Mutational analysis of a nanobody designed against a DDE-type integrase/transposase/recombinase

The starting design was a 113-residue nanobody modelled against the strands, loops and helices of a DDE-type integrase/transposase/recombinase from Actinomycetes, possibly a single domain of it. No experiment stands behind the structures or binding outcomes described here; all were computed.

Target sequence: MHDDPMQREFVTPAPNELWFSDITEHWTGEGKLYLCAVKDVFSNRIVDYSIDAQMTSSLAVSALNNAVLRRRDVAGCALHTDRGSPFRSRELQRALTGHRMTGSIGRDGA

Starting nanobody: DVQLQASGGGSVQAGGSLRLSCVASQNISSFYNMGWYRQVPGSQRERVALINSVGPIYAGSVEGRFTISRDNAKNSIYLQMNNLKPEDSAVYYCRALSYRAYWGQGTQVTVSS

Modelled complex:
């Protein structure tokens, strides 16, 4: 994780230009929980997040919508994600397009 | 690394037009977006126009007067600026966004009344 120099090289000159999103797992006594966080590359601060017992498209869409509600003026912002299945969903792509945002999935010709 | 070459600035009277060009050193389809920003001395750079896969996005102060376009075959974006006003005077910068922002050198636009 901390050995990925590409993640450490993400730099933007203003907020709401490039967001990074990732999903982490957390074990509880009653099973696994998933946290999807959205981070603004400009400040390295978490903008918002979502939590669910299942790693579905709604986990990612909820995190995105929460972050958009917190920041409001996001047209033109890009969302960089890994290739996990919640990030590859049509539901997430529709949400991004609806906010006039774009995603990084498929940027390398996936 | 990515190099951006901006051109097309100059002096015009209010109501005139200018067309800015920006050529990138690599395939522009690999960027999340490209755009034009402007800066008046003593102020921060402000977004003028951006183009991503969804389409163009404009600052309210230029909407209806400026048009951003993209030509992937020429690795270029353009800014057509019509009905220029003195408040449009600034240094204009081309920007491309990938894992970081890349900036071209500025090109001066001066609009006299």
């Amino acid at each position: 994780m901390h050995d990925d120099p590409m993640q450490r090289e993400f730099v933007t000159p203003a907020p709401n230009e490039l967001w990074f999103s990732d999903i982490t797992e957390h074990w509880t006594g009653e099973g696994k929980l998933y946290l999807c966080a959205v981070k603004d590359v400009f400040s390295n601060r978490i903008v918002d997040y979502s939590i669910d017992a299942q790693m579905t498209s709604s986990l990612a869409v909820s995190a995105l919508n929460n972050a958009v509600l917190r920041r409001r003026d996001v047209a033109g912002c890009a969302l960089h994600t890994d290739r996990g299945s919640p990030f590859r969903s049509r539901e997430l792509q529709r949400a991004l397009t609806g906010h006039r945002m774009t995603g990084s999935i498929g940027r390398d010709g996936a | 690394d990515v190099q951006l070459q901006a051109s097309g600035g100059g002096s015009v009277q209010a109501g005139g037009s200018l067309r800015l060009s920006c050529v990138a050193s690599q395939n522009i389809s690999s960027f999340y977006n490209m755009g034009w920003y402007r800066q008046v001395p003593g102020s921060q750079r402000e977004r003028v126009a951006l183009i991503n896969s969804v389409g163009p996005i404009y600052a309210g102060s230029v909407e209806g007067r400026f048009t951003i376009s993209r030509d992937n075959a020429k690795n270029s974006i353009y800014l057509q600026m019509n009905n220029l006003k003195p408040e449009d005077s600034a240094v204009y910068y081309c920007r491309a966004l990938s894992y970081r922002a890349y900036w071209g050198q500025g090109t001066q636009v001066t609009v006299s009344s």

Numbering is sequential along each chain rather than by an antibody scheme, and residues are the binder's unless marked as the target's. In CDR1, Y32 lay against target L18, A78, S104 and R107 and hydrogen-bonded to target H80. CDR2 covered target A75, G76, T97, R100 and T102. In CDR3, R95 formed a salt bridge with target E17, and Y99 rested on target M6 and F10. From the framework, R47 bonded to the backbone of target A75, and W103 met target P13.

1. Following S53N and A101P, the complex showed improved predicted binding. In CDR2, N53 turned a marginal contact with target T102 into a hydrogen bond. In CDR3, A101 had only grazed target V11 and P13, whereas P101 packed against the latter, which W103 left. Either the longer polar side chain or the rigid ring could have helped, and both were carried forward.

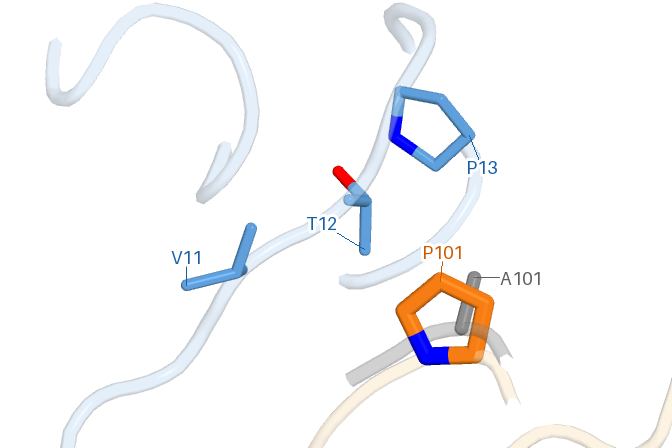
A101P beside target V11, T12 and P13, with the old side chain gray, the new one orange and target residues blue. These views use one predicted model apiece and draw its polar contacts as dashes; the text follows the consensus of the predictions, so the two can differ.

2. Per the model, binding after P56L and I57E moved far downward relative to the running best. In CDR2, the P56 backbone had bonded to target R100 and I57 had rested on target A75, but the mutant could not be placed reliably. A carboxylate may have suited that nonpolar contact poorly, although the mutations were not separated.

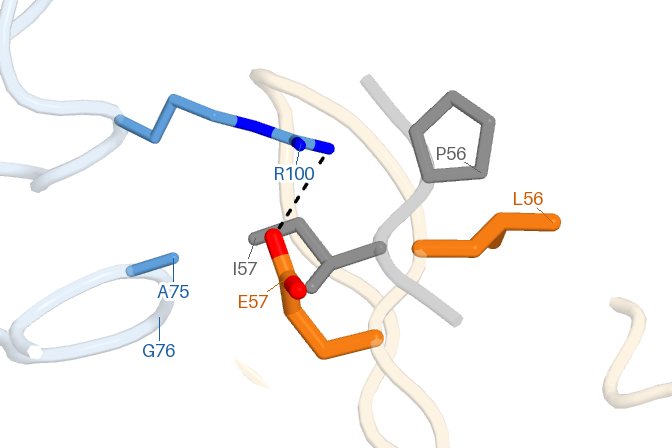
P56L and I57E with target A75, G76 and R100.

3. Put simply, N33R was predicted to make the binder stick much less tightly. N33 in CDR1 had hydrogen-bonded to the backbone of target G76, and with arginine no credible arrangement emerged. A site so close to the target's main chain probably lacked room for a long, charged side chain.

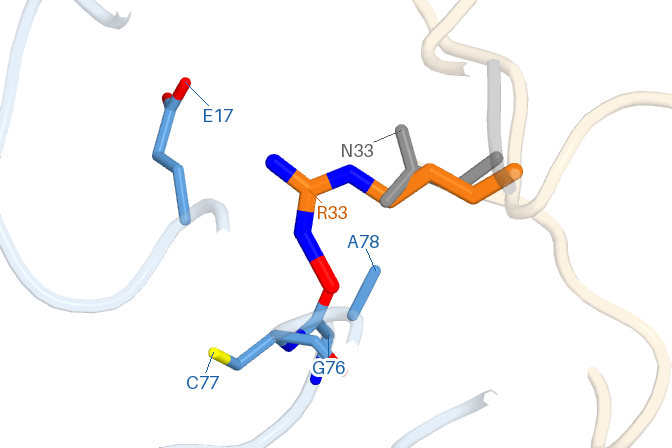
N33R with target E17, G76, C77 and A78.

4. The computed effect of N33R with P101S was strongly negative. The residues that had met target G76 and P13 were both replaced, and the binder's position was again uncertain. Since N33R alone had done the same, little could be learned about serine.

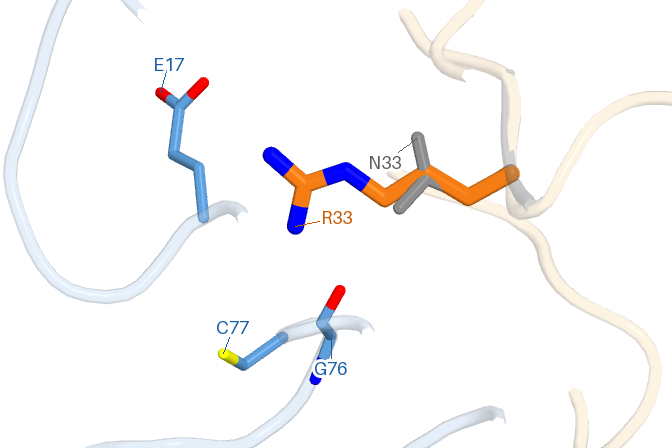
N33R near target E17, G76 and C77, with the mutant laid onto the earlier design's pose.

5. S98T likely left complex formation unaffected. Both serine and threonine at this CDR3 position only brushed target L18, so the added methyl group apparently found little to do. I57 gained contact with target R100, but the mutation was not kept.

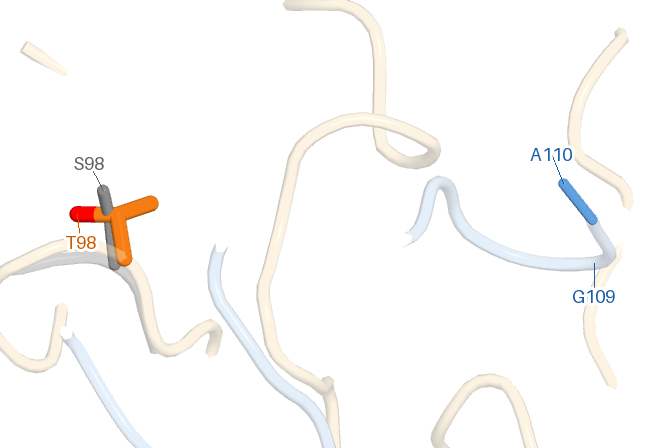
S98T with target G109 and A110.

6. The mutant carrying I57L and Y99H showed essentially unchanged predicted binding. L57 kept the contact with target A75 and added target R100. Like tyrosine, H99 lay against target F10 and made a main-chain hydrogen bond with target V11. Conserving aliphatic and aromatic character, respectively, seemed sufficient, and the running best stood.

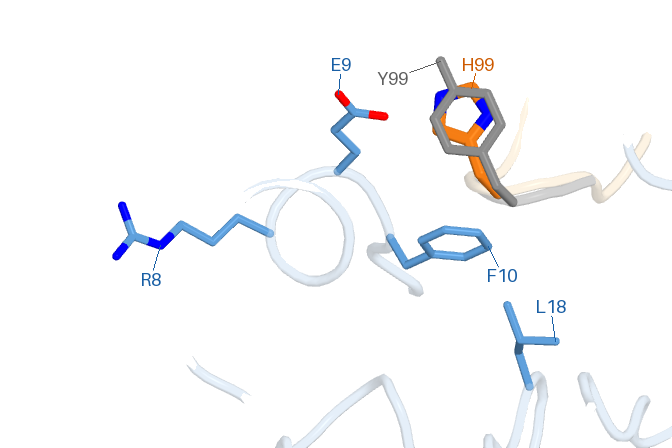
Y99H with target R8, E9, F10 and L18.

7. Following P101L, the modelled complex showed impaired binding. Leucine met target T12 instead of P13, and the binder shifted, with L97 replacing Y32 against target L18. The compact, rigid proline may have held CDR3 in a more favorable register.

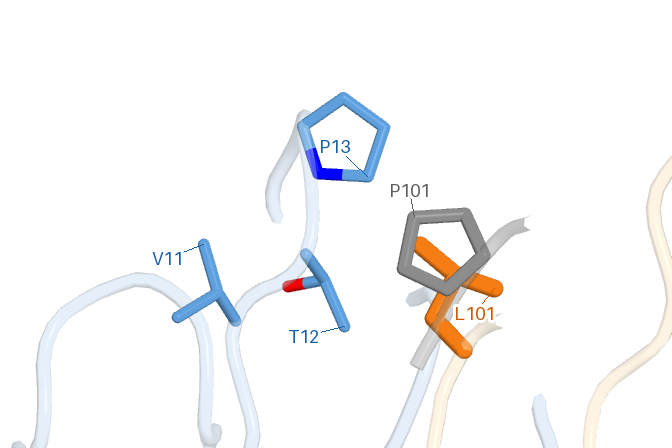
P101L with target V11, T12 and P13.

8. Per the model, binding after R100G and P101V fell steeply. Position 100 in CDR3 exchanged one faint contact, with target V11, for another, with target F10. V101 moved to target T12, as leucine had, and N53 lost its bond to target T102. Adding glycine while removing proline may have loosened the loop, though their separate shares were unknown.

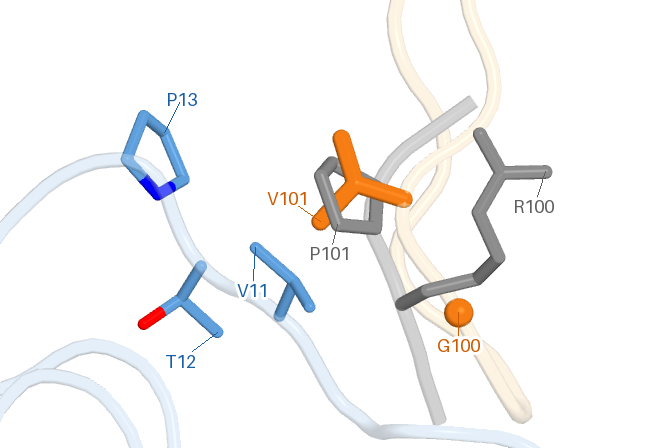
R100G and P101V with target V11, T12 and P13.

9. Y32I was expected to make the binder hold the target far less tightly. Tyrosine had spanned target L18, A78, T102, S104 and R107 and bonded to target H80, whereas isoleucine reached only target S104. The binder shifted, and N33, N52 and N53 lost hydrogen bonds to the target. The broad ring had probably seated both CDR1 and CDR2 on these strands.

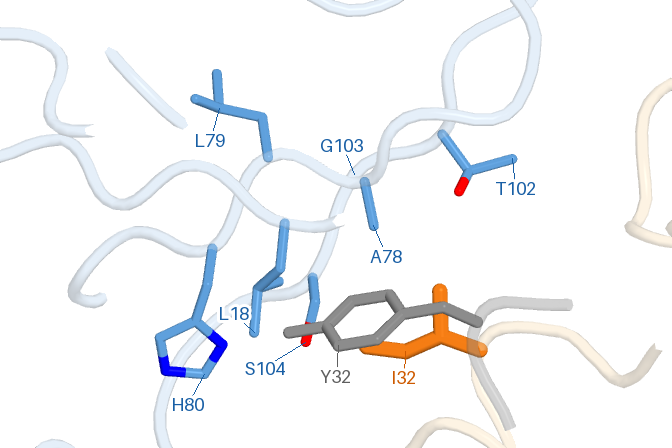
Y32I with target L18, A78, L79, H80, T102, G103 and S104.

10. The predicted effect of S30D was neutral. Aspartate converted a glancing CDR1 contact with target R107 into a salt bridge, perhaps repaying only the cost of shedding water from both charges. It was not retained.

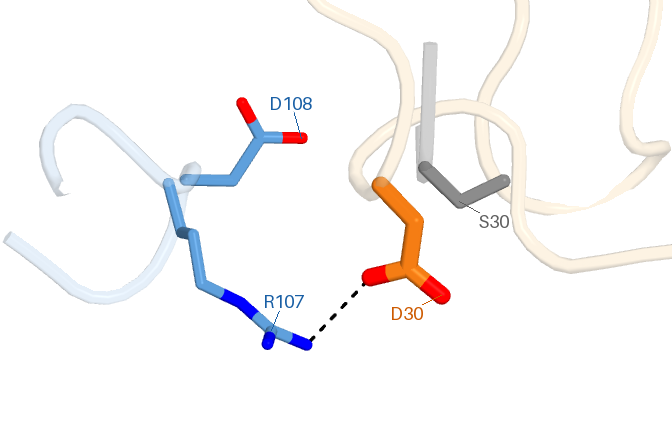
S30D with target R107 and D108.

11. L97I likely favored complex formation. In CDR3, leucine had only skirted target T12, E17 and A78, while isoleucine settled on target L18 in place of Y32. Framework Y37 gained packing and a hydrogen bond with target E17, and I57 reached target R100. Branching nearer the backbone seemed to fit this nonpolar patch better, and the mutant became the running best.

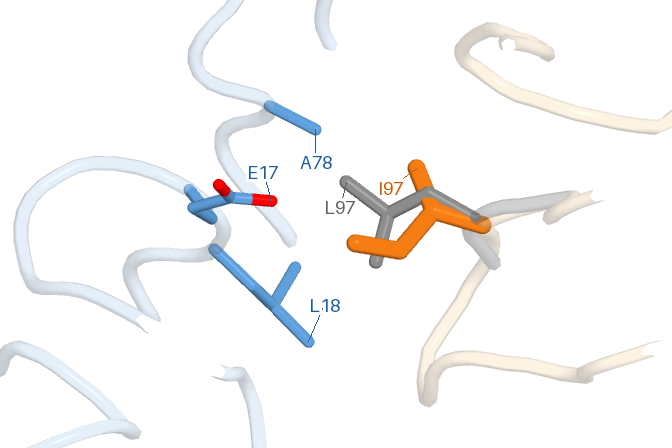
L97I near target E17, L18 and A78, with the old binder laid onto the new pose.

12. The I57F mutant showed much poorer predicted binding. Isoleucine had lain against target A75 and R100, but phenylalanine yielded no dependable model of the complex. Given the earlier tolerance of leucine, the ring was probably too bulky.

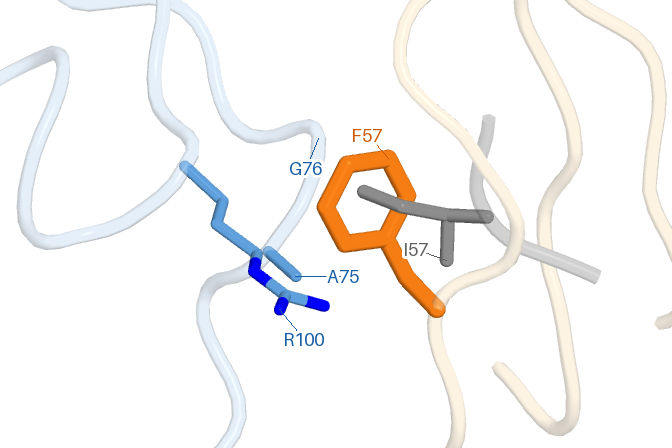
I57F with target A75, G76 and R100.

13. Following R100H, computed binding was impaired. By this stage the binder's R100 lay along target E9 and F10, engaging the glutamate through a salt bridge and a hydrogen bond to its backbone. Histidine, shorter and largely neutral, scarcely reached target E9, which plausibly explained the decline. Contacts from Y37, N52 and I57 were also lost.

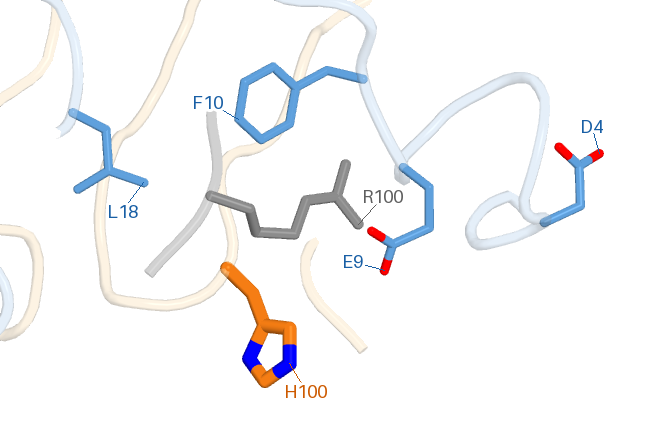
The binder's R100H with target D4, E9, F10 and L18.

14. Per the model, binding after N52L moved upward. This CDR2 asparagine had hydrogen-bonded to target T102 and the backbone of target R100; leucine instead packed against the threonine. N33 gained packing and a hydrogen bond there, and I97 took over target A78 from Y32, which also left target H80. Nonpolar cover apparently suited the threonine while a neighbor satisfied its polar groups. The mutation was carried forward.

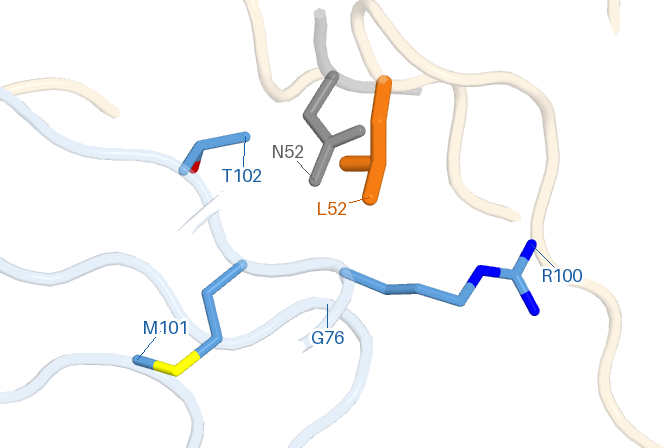
N52L with target G76, R100, M101 and T102.

15. P101K was predicted to make the binder stick far more weakly. Proline had by now come to rest on target F10, and the lysine mutant had no well-supported placement. As with leucine, a longer side chain and a freer backbone may have unsettled CDR3.

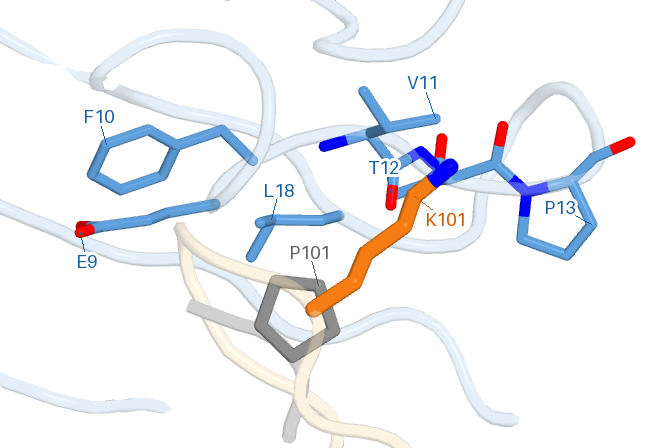
P101K near target E9, F10, V11, T12, P13 and L18, with the mutant laid onto the earlier design's pose.

16. The modelled effect of Y99L with P101R was severely negative. Y99 had contacted target F10, H80 and R107, hydrogen-bonding to the last, while P101 shared target F10. The mutant's orientation remained unresolved, and the loss of either ring could have been responsible.

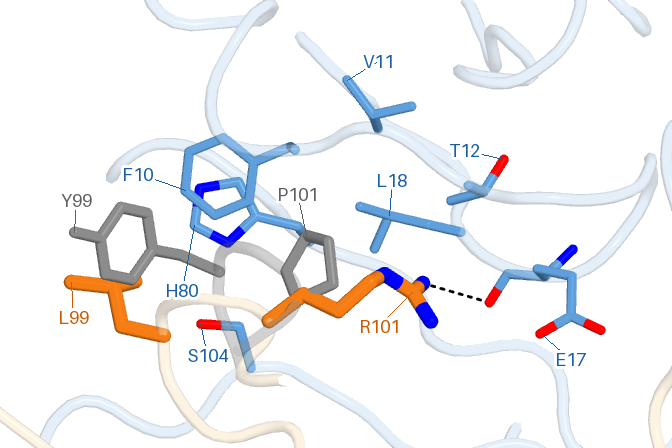
Y99L and P101R with target F10, V11, T12, E17, L18, H80 and S104.

17. P56Q likely had little influence on complex formation and was not kept. The hydrogen bond to target R100 came from the binder's backbone and survived the exchange. This tolerance suggested, without proving, that I57E had been the more damaging mutation in mutant 2.

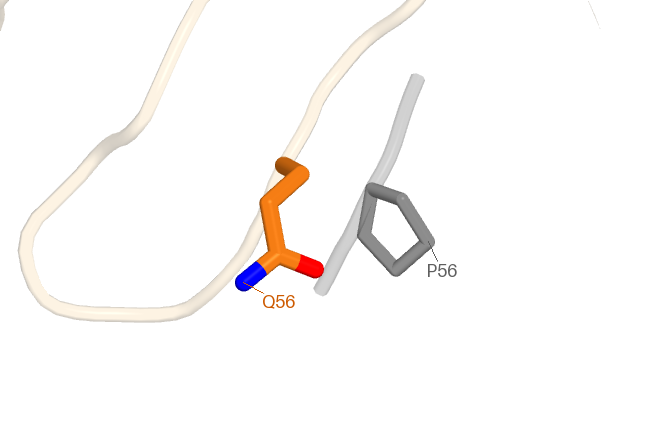
P56Q, with no target residue close enough to be drawn.

The best design overall was mutant 14, which combined N52L, S53N, L97I and A101P. It had a confidently modelled interface and far better predicted binding than the start.

Final nanobody: DVQLQASGGGSVQAGGSLRLSCVASQNISSFYNMGWYRQVPGSQRERVALILNVGPIYAGSVEGRFTISRDNAKNSIYLQMNNLKPEDSAVYYCRAISYRPYWGQGTQVTVSS

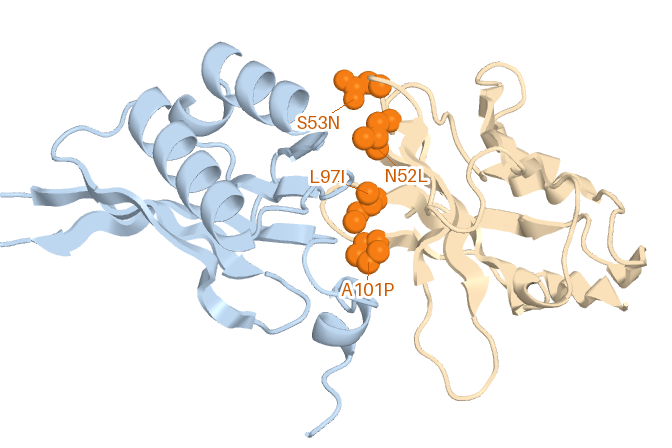
The final complex, with the target pale blue, the binder pale orange and side chains that differ from the start as orange spheres.

Taken together, the predictions favored close nonpolar packing on the target's strands, with I97 on target L18 and A78 and L52 on target T102. They also favored tyrosine at 32, though tested only before its contacts narrowed, and a short polar residue at 33 between target G76 and T102. Position 57 suited a medium aliphatic side chain against target A75 and R100. Around target E9 and F10, the preference was for an aromatic ring at 99, arginine at 100 and proline at 101. Y37, R47 and R95 surrounded target E17 but were never varied, and N53 was never tested alone. The mutations tried singly at 30, 56 and 98 offered nothing. The predictions argued against arginine at 33, a bulky ring and possibly an acid at 57, shortening residue 32 or 100, and replacing the proline at 101.